# Nanobody variants against the Grb14 PH domain

A tyrosine on a strand of the PH domain of bovine growth factor receptor-bound protein 14 (Grb14) offers a binder both an aromatic ring and hydrogen-bonding groups. The site also includes hydrophobic strand residues, a helix bearing proline, arginine and histidine, and a loop lysine.

Target sequence: YPEIHGFLHAKEQGKKSWKKIYFLLRRSGLYFSTKGTSKEPRHLQFFSEFGNSDIYVSLAGKKKHGAPTNYGFCFKPNKAGGPRDLKMLCAEEEQSRTCWVTAIRLLKY

Starting nanobody: EVQLVESGGGVVQPGGSLRLSCAASGFTLSRNNMYWYRQAAGIERELIASILPGGLIEYVDSVKGRFTISRDNSENTMYLQMNSLRAEDTGLYYCAKPKFDPGSFDDYDSDDDYVWGQGTLVTVSS

This is the structural model for those sequences.
């Protein structure tokens, strides 16, 4: 199974700002580095699992959410009934978004 | 109040085994990055094992294959099973977690960005 990693723009929770963060795709979930491209354990953070989230493509991220690009996708928790934050990401290019979304869906199903 | 309490340290012969525990209170252990560090006399703390909320586990090369990190979510406790102990494993063992909420994009480079336990001493000697 492919292990994908690379920079994505991620929306900061509770803020309007976006941050360019290095993400790492693993069978257990999506993780990111808090320090450049470091894969060292102390620099990795858990972003989302796949089993309890649905993956959606976002087409209007620049206009609606202030995203750096329109090549967005997001995780929406499918178990929570209360207030829940969409975890929004966007790629630099459409092909990159397709690669990420396809890989995540393959690991989810 | 957030607390980490290590236990299980002791004196053991080379080749022996010990199991360390890190009891957590004031937060949900399974929702946080959790780490084991060790510190030999005169040396900086060394990260040796980590377990992340998604279940991602990593080890430093020097302990890989000998040490096993795990957690018991019902007990809110993390463990380090240490087998085939060597003299160079002697040191003070700490568990730690980042102070910031899970999923923060903030950098955790400083020791001040972590909550530390008091440490439990492991001595490997003949």
């Amino acid at each position: 199974y492919p292990e994908i990693h690379g920079f994505l723009h991620a929306k900061e929770q509770g803020k309007k700002s976006w941050k360019k963060i290095y993400f790492l795709l693993r069978r257990s979930g999506l993780y990111f580095s808090t320090k450049g491209t470091s894969k060292e354990p102390r620099h990795l953070q858990f972003f989302s699992e796949f089993g309890n989230s649905d993956i959606y493509v976002s087409l209007a991220g620049k206009k609606k959410h202030g995203a750096p690009t329109n090549y967005g996708f997001c995780f929406k928790p499918n178990k929570a009934g209360g207030p829940r934050d969409l975890k929004m990401l966007c790629a630099e290019e459409e092909q990159s978004r397709t690669c990420w979304v396809t890989a995540i869906r393959l690991l989810k199903y | 109040e957030v607390q980490l309490v290590e236990s299980g340290g002791g004196v053991v012969q080379p080749g022996g085994s010990l199991r360390l525990s890190c009891a957590a209170s004031g937060f949900t252990l399974s929702r946080n990055n959790m780490y084991w560090y060790r510190q030999a006399a005169g040396i900086e703390r060394e990260l040796i094992a980590s377990i992340l909320p998604g279940g991602l586990i990593e080890y430093v090369d020097s302990v890989k294959g000998r040490f096993t990190i795990s957690r018991d979510n019902s007990e809110n406790t993390m463990y380090l099973q240490m087998n085939s102990l060597r003299a160079e494993d002697t040191g003070l063992y700490y568990c730690a977690k980042p102070k910031f909420d899970p999923g923060s994009f903030d950098d955790y480079d400083s020791d001040d960005d972590y909550v530390w336990g008091q440490g439990t001493l492991v001595t490997v000697s003949s």

All structures and outcomes here are computed, with a prediction standing in for any assay. Numbering runs sequentially along each chain, without an antibody scheme, and residues belong to the binder unless marked as the target's. Each trial mutates the template, the best design so far.

Trial 1. Predicted engagement of the target intensifies with P53V. Both residues rest against target Phe46, but the backbones of Val53 and neighbouring Gly54 gain hydrogen bonds to target Tyr31. Proline lacks an amide hydrogen and restricts the backbone, so removing it may help CDR2 meet the strand. This variant becomes the template.

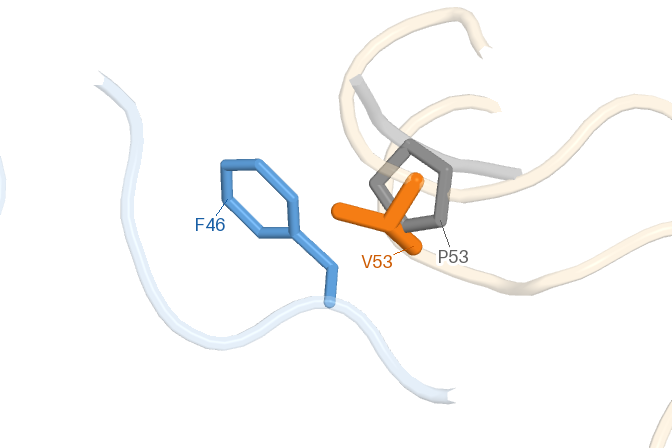
P53V beside target Phe46, with the old side chain gray, the new one orange and the target blue. Dashes in these pictures mark polar contacts in a single prediction; a bond that most other predictions lack is treated as absent in the text.

Trial 2. Relative to the template, S50V makes the modelled interaction weaker. Valine contacts target Pro41 as serine does, but Asn33 and Tyr35 lose hydrogen bonds to the target backbone. The branched side chain may nudge these CDR1 residues out of position.

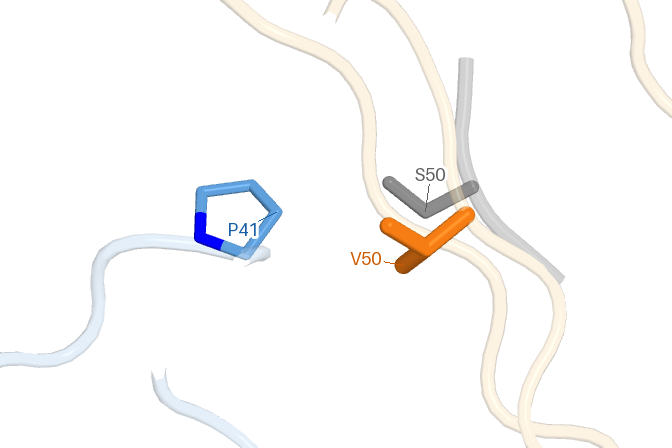
S50V beside target Pro41.

Trial 3. With Y35T/V53A/F100Y, the binder is expected to bind far less avidly. No reliable complex emerges. In the template, Tyr35 lies against target Pro41 and Arg42, and Val53 against target Phe46. Shrinking both could strip away packing, though no mutation can be blamed individually.

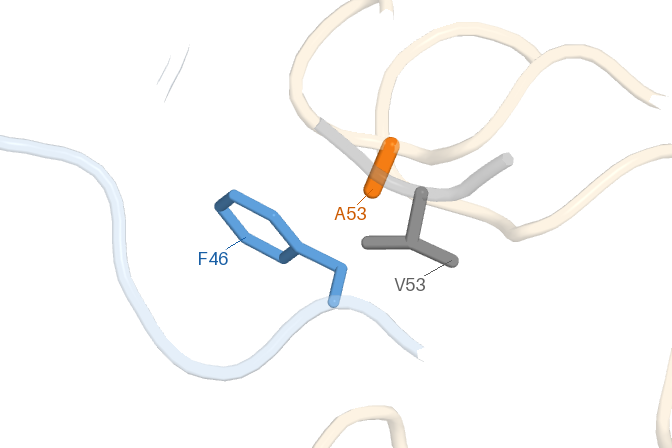
V53A beside target Phe46.

Trial 4. The V53Y/D107E/D109W variant's affinity is estimated to be lower than the template's. Tryptophan still touches target Lys35 but forfeits Asp109's salt bridges to target Lys35 and Arg42 and its hydrogen bond to target His43. Tyr53 loses the backbone bond to target Tyr31, and Glu107 only grazes the surface. Lost charge pairing plausibly contributes.

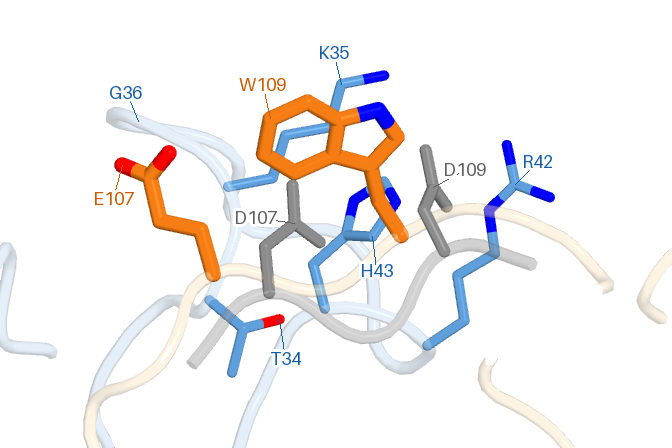
D109W and D107E with target Thr34, Lys35, Gly36, Arg42 and His43.

Trial 5. D111E has essentially no effect on predicted binding. Neither acid makes lasting contact from this CDR3 position, so the extra methylene probably has nothing to act on. The template keeps Asp111.

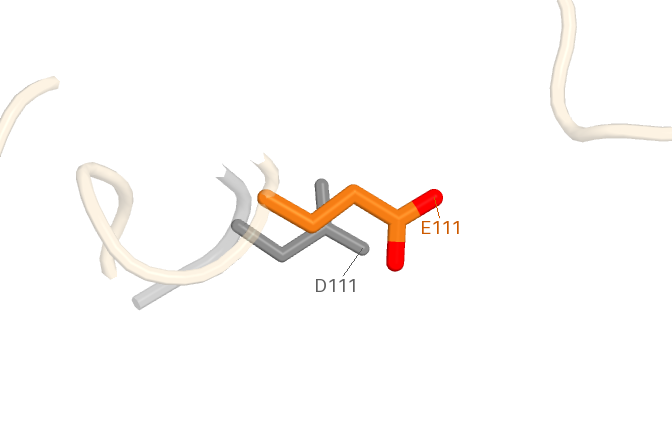
D111E, with no target residue close enough to draw.

Trial 6. Once G55E/D107T/D109E is made, the binder is predicted to grip more loosely. Thr107 gains a hydrogen bond to the backbone of target Thr34, but Gly54 and Leu56 lose their backbone bonds to target Tyr31. Glu109 keeps the charge yet loses both salt bridges, hinting that side-chain length matters too.

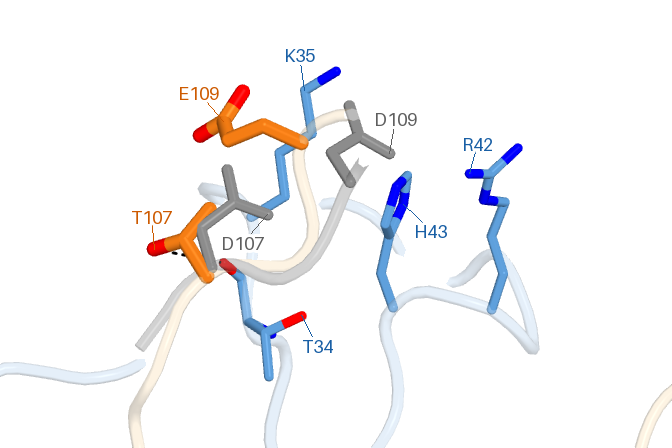
D109E and D107T with target Thr34, Lys35, Arg42 and His43.

Trial 7. Computed engagement wanes sharply with S50N/Y108F/D109S. The binder cannot be placed with confidence, leaving only the old contacts as clues. Ser109 removes the charge that pairs with target Lys35 and Arg42, while Asn50 may crowd target Pro41.

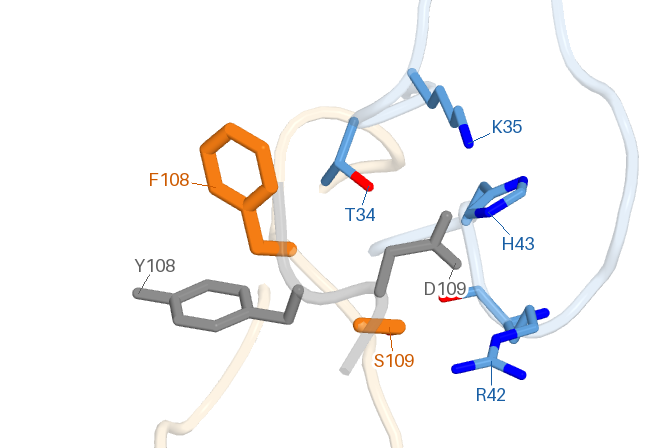
Y108F and D109S laid onto the template's pose, with target Thr34, Lys35, Arg42 and His43.

Trial 8. S110N leaves the modelled interaction about as strong as the template's. Although next to Asp109, neither serine nor asparagine holds a contact with the target, which likely explains the indifference. Ser110 stays.

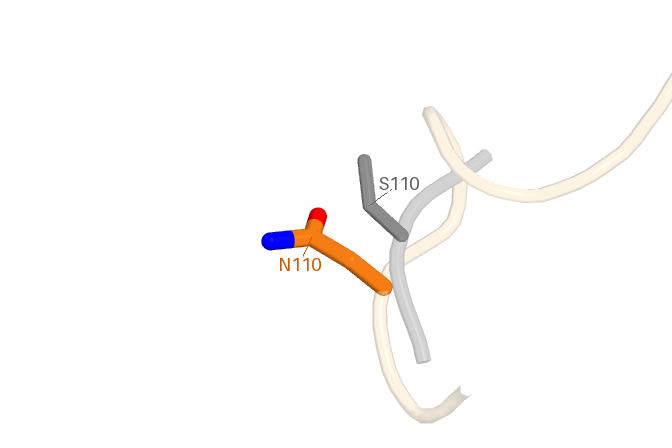
S110N, with no target residue near enough to show.

Trial 9. With G55Y/F100N/D109R, the binder is expected to bind much less avidly. Its position becomes uncertain. Arg109 would bring positive charge toward target Lys35 and Arg42, making repulsion a reasonable suspect, although new bulk at position 55, near target Tyr31, could also interfere.

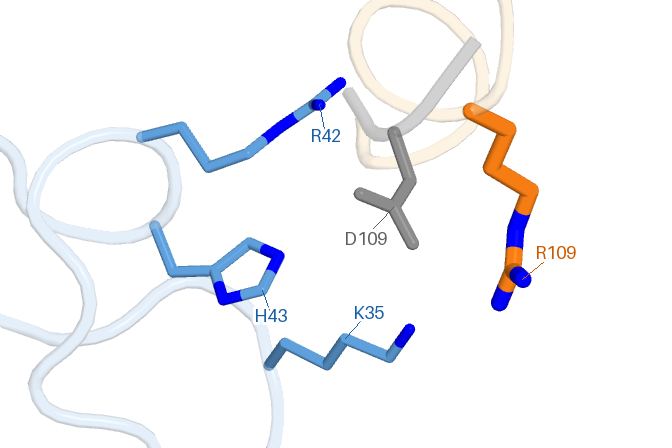
D109R laid onto the template's pose, with target Lys35, Arg42 and His43.

Trial 10. Estimated affinity for S50F/G54F/D109Q falls far below the template's. No dependable arrangement is found. Rings replace two small CDR2 residues that meet target Pro41 and Tyr31, and neutral Gln109 cannot form salt bridges. Crowding and lost charge may both contribute.

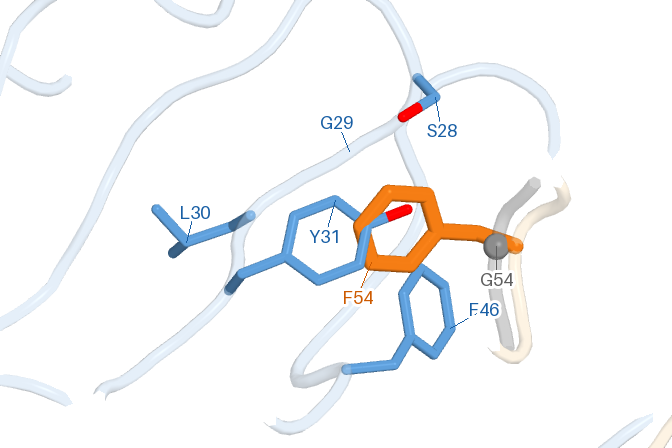
G54F laid onto the template's pose, with target residues including Ser28, Tyr31 and Phe46.

Trial 11. E58S improves predicted binding. Serine keeps glutamate's contact with target Pro41, and a small neutral residue may suit that nonpolar ring better. Elsewhere, Asp106 gains a salt bridge to target Lys19, while Tyr35 and Val53 lose hydrogen bonds, so the contacts give no clean explanation. Ser58 joins Val53 in the template.

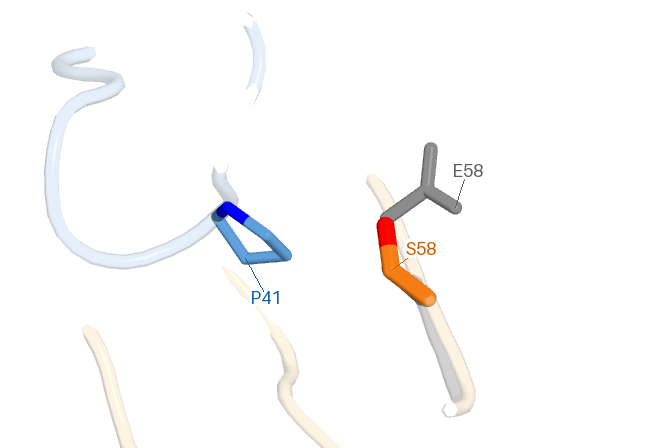
E58S beside target Pro41.

Trial 12. Once V53P/P102G/D107Y is made, the modelled grip is far looser. Tyr107 adds contacts with target Thr34 and His43, but Asp109 loses its salt bridge to target Lys35, and Asp106 approaches the like-charged target Glu12. With proline back, Gly54 also loses its bond to target Tyr31. Extra packing apparently cannot offset these changes.

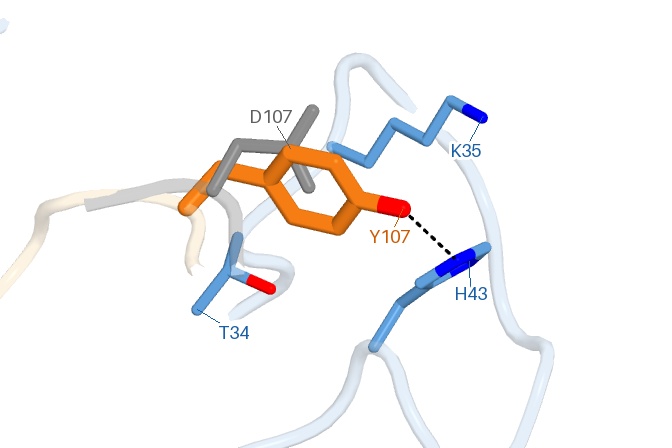
D107Y with target Thr34, Lys35 and His43.

Trial 13. Predicted engagement wanes with V53P/P102Y/F105L. Where Pro102 only brushes target Gln45, Tyr102 reaches target Lys11, Gln13, Phe32, Phe47 and Lys87. Leu105 gives up phenylalanine's contacts with target Ile21 and Phe47. The binder shifts, with Asn33 bonding to the target backbone at Phe46 instead of Leu44, so the new contacts may cost the original fit.

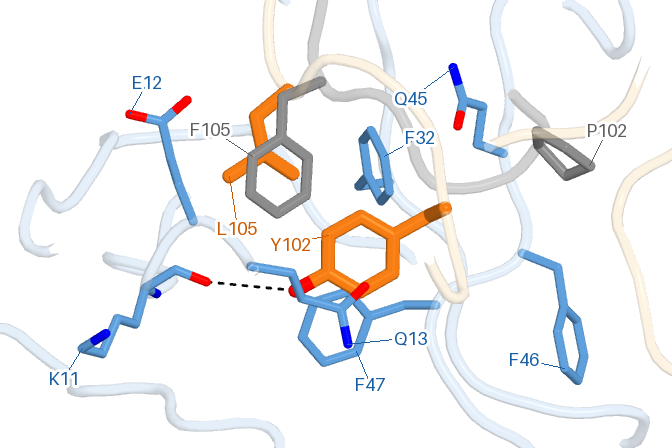
F105L and P102Y with target residues including Lys11, Glu12, Gln13, Phe32 and Phe47.

Trial 14. Relative to the template, S58W/D107E/D111P makes the computed interaction far weaker. Trp58 still meets target Pro41, Glu107 lies against target Thr34 and Lys35, and Pro111 has no steady partner. These contacts do not explain the drop, though bulk at 58 or a stiffened CDR3 might.

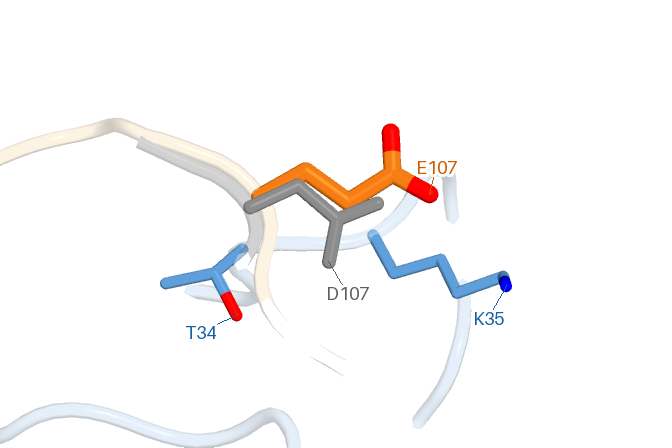
D107E with target Thr34 and Lys35.

Trial 15. With Y35F, the binder is expected to bind much as before. Phenylalanine keeps the contact with target Arg42 and adds target Pro41, while some contacts elsewhere lapse, including Asp106's salt bridge. The ring seems sufficient here without its hydroxyl, but the template retains Tyr35.

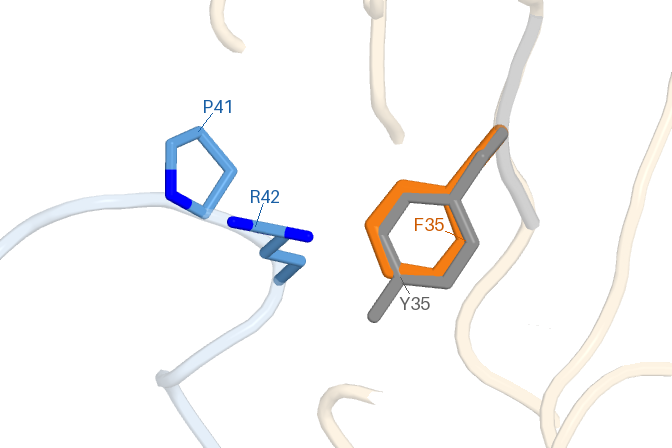
Y35F with target Pro41 and Arg42.

Trial 16. The G54Y variant's affinity is estimated to be far lower than the template's. No trustworthy complex is obtained. Gly54 bonds to target Tyr31 through its backbone, and that close approach may leave no room for a ring, or require a conformation that glycine adopts most easily.

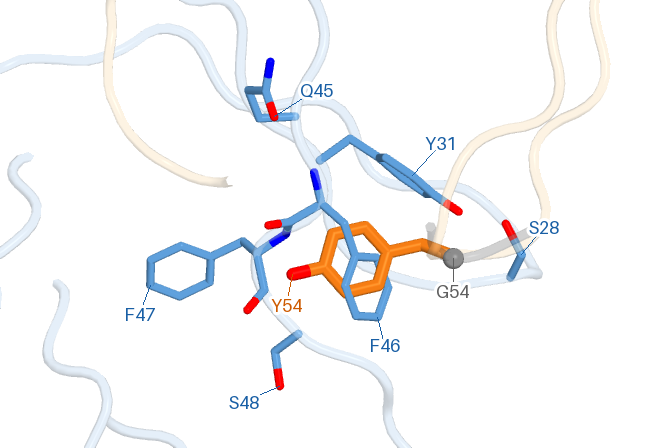
G54Y laid onto the template's pose, with target residues including Ser28, Tyr31 and Phe46.

Trial 17. F100I/D107T/Y108A improves modelled binding. Thr107 keeps the contact with target Lys35 and adds a hydrogen bond to the backbone of target Thr34, while Tyr35 regains its bond to target Pro41. Ile100 and Ala108 only skim the target. Thr107 makes the same bond in trial 6, but here Asp109 and the Gly54 and Leu56 bonds survive, which may explain the difference. No mutation is isolated, and all three enter the template.

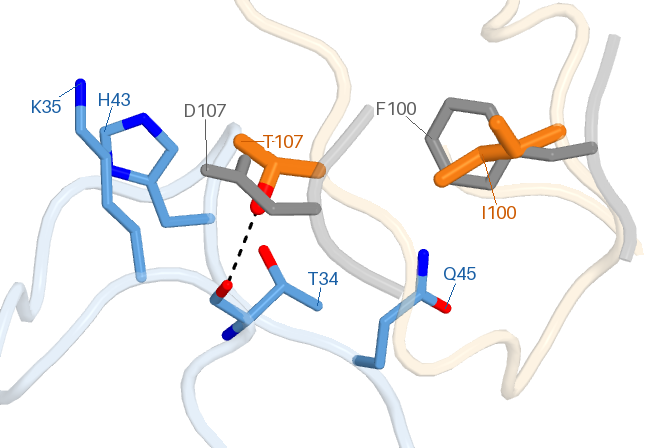
D107T and F100I with target Thr34, Lys35, His43 and Gln45.

Trial 18. Once G54I is made, the predicted grip is far looser than the template's. The binder finds no convincing placement. An aliphatic side chain thus fares like an aromatic one, suggesting that the approach to target Tyr31 depends on glycine's smallness or flexibility.

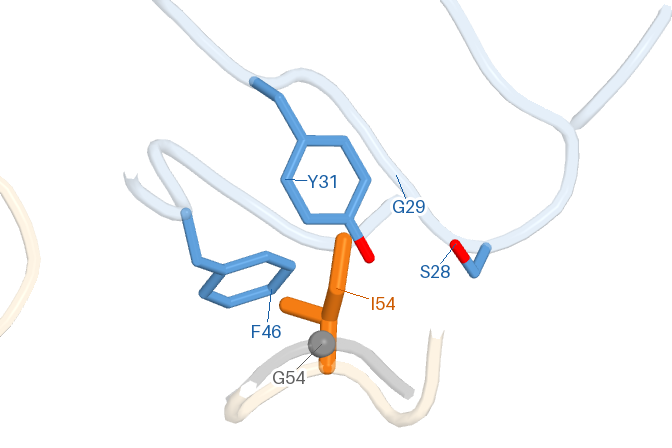
G54I laid onto the template's pose, with target Ser28, Gly29, Tyr31 and Phe46.

Trial 19. Computed engagement falls steeply with L52W. Leu52 nestles against target Tyr31 and Leu44, whereas the variant has no well-defined binding position. The larger indole probably overfills the space, despite also being hydrophobic.

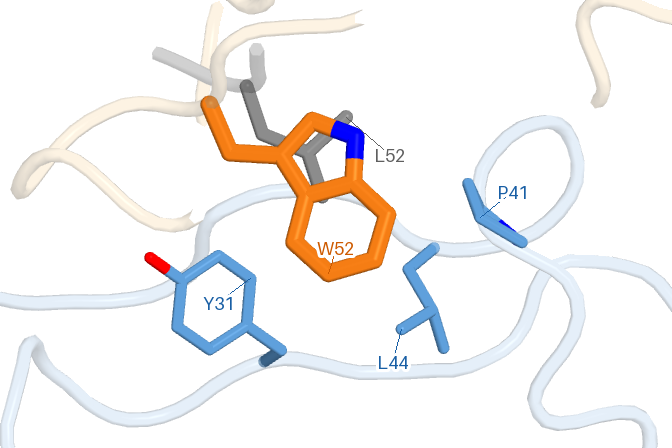
L52W with target Tyr31, Pro41 and Leu44.

The best design overall comes from trial 17. It carries P53V/E58S/F100I/D107T/Y108A and is predicted to bind far better than the start, with a confidently modelled interface.

Final sequence: EVQLVESGGGVVQPGGSLRLSCAASGFTLSRNNMYWYRQAAGIERELIASILVGGLISYVDSVKGRFTISRDNSENTMYLQMNSLRAEDTGLYYCAKPKIDPGSFDTADSDDDYVWGQGTLVTVSS

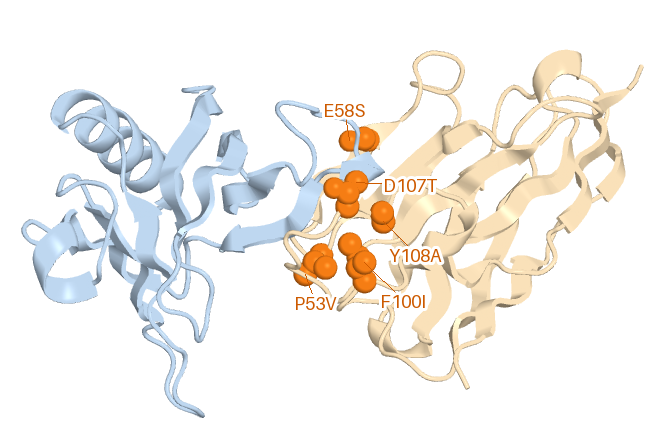
The final complex, with the target pale blue, the binder pale orange and side chains that differ from the start as orange spheres.

The predictions favor a compact CDR2 whose backbone bonds to target Tyr31 through Gly54 and Leu56. That means leucine at 52, valine over proline at 53 against target Phe46, glycine at 54, and serines at 50 and 58 beside target Pro41. In CDR1, Asn33 bonds to the backbone of target Leu44, and either tyrosine or phenylalanine at 35 can cover the target helix.

In CDR3, the favored design sets Phe105 against target Glu12, Lys19 and Phe32, Thr107 against target Thr34, and the short acid Asp109 among target Lys35, Arg42 and His43. These preferences are less certain because those positions change only in combinations, although every variant lacking Asp109 fares worse. Conservative changes at 110 and 111 appear neutral. The predictions argue against bulky replacements at 52 or 54, valine at 50, proline at 53 and, more tentatively, disturbing the charge or reach of Asp109.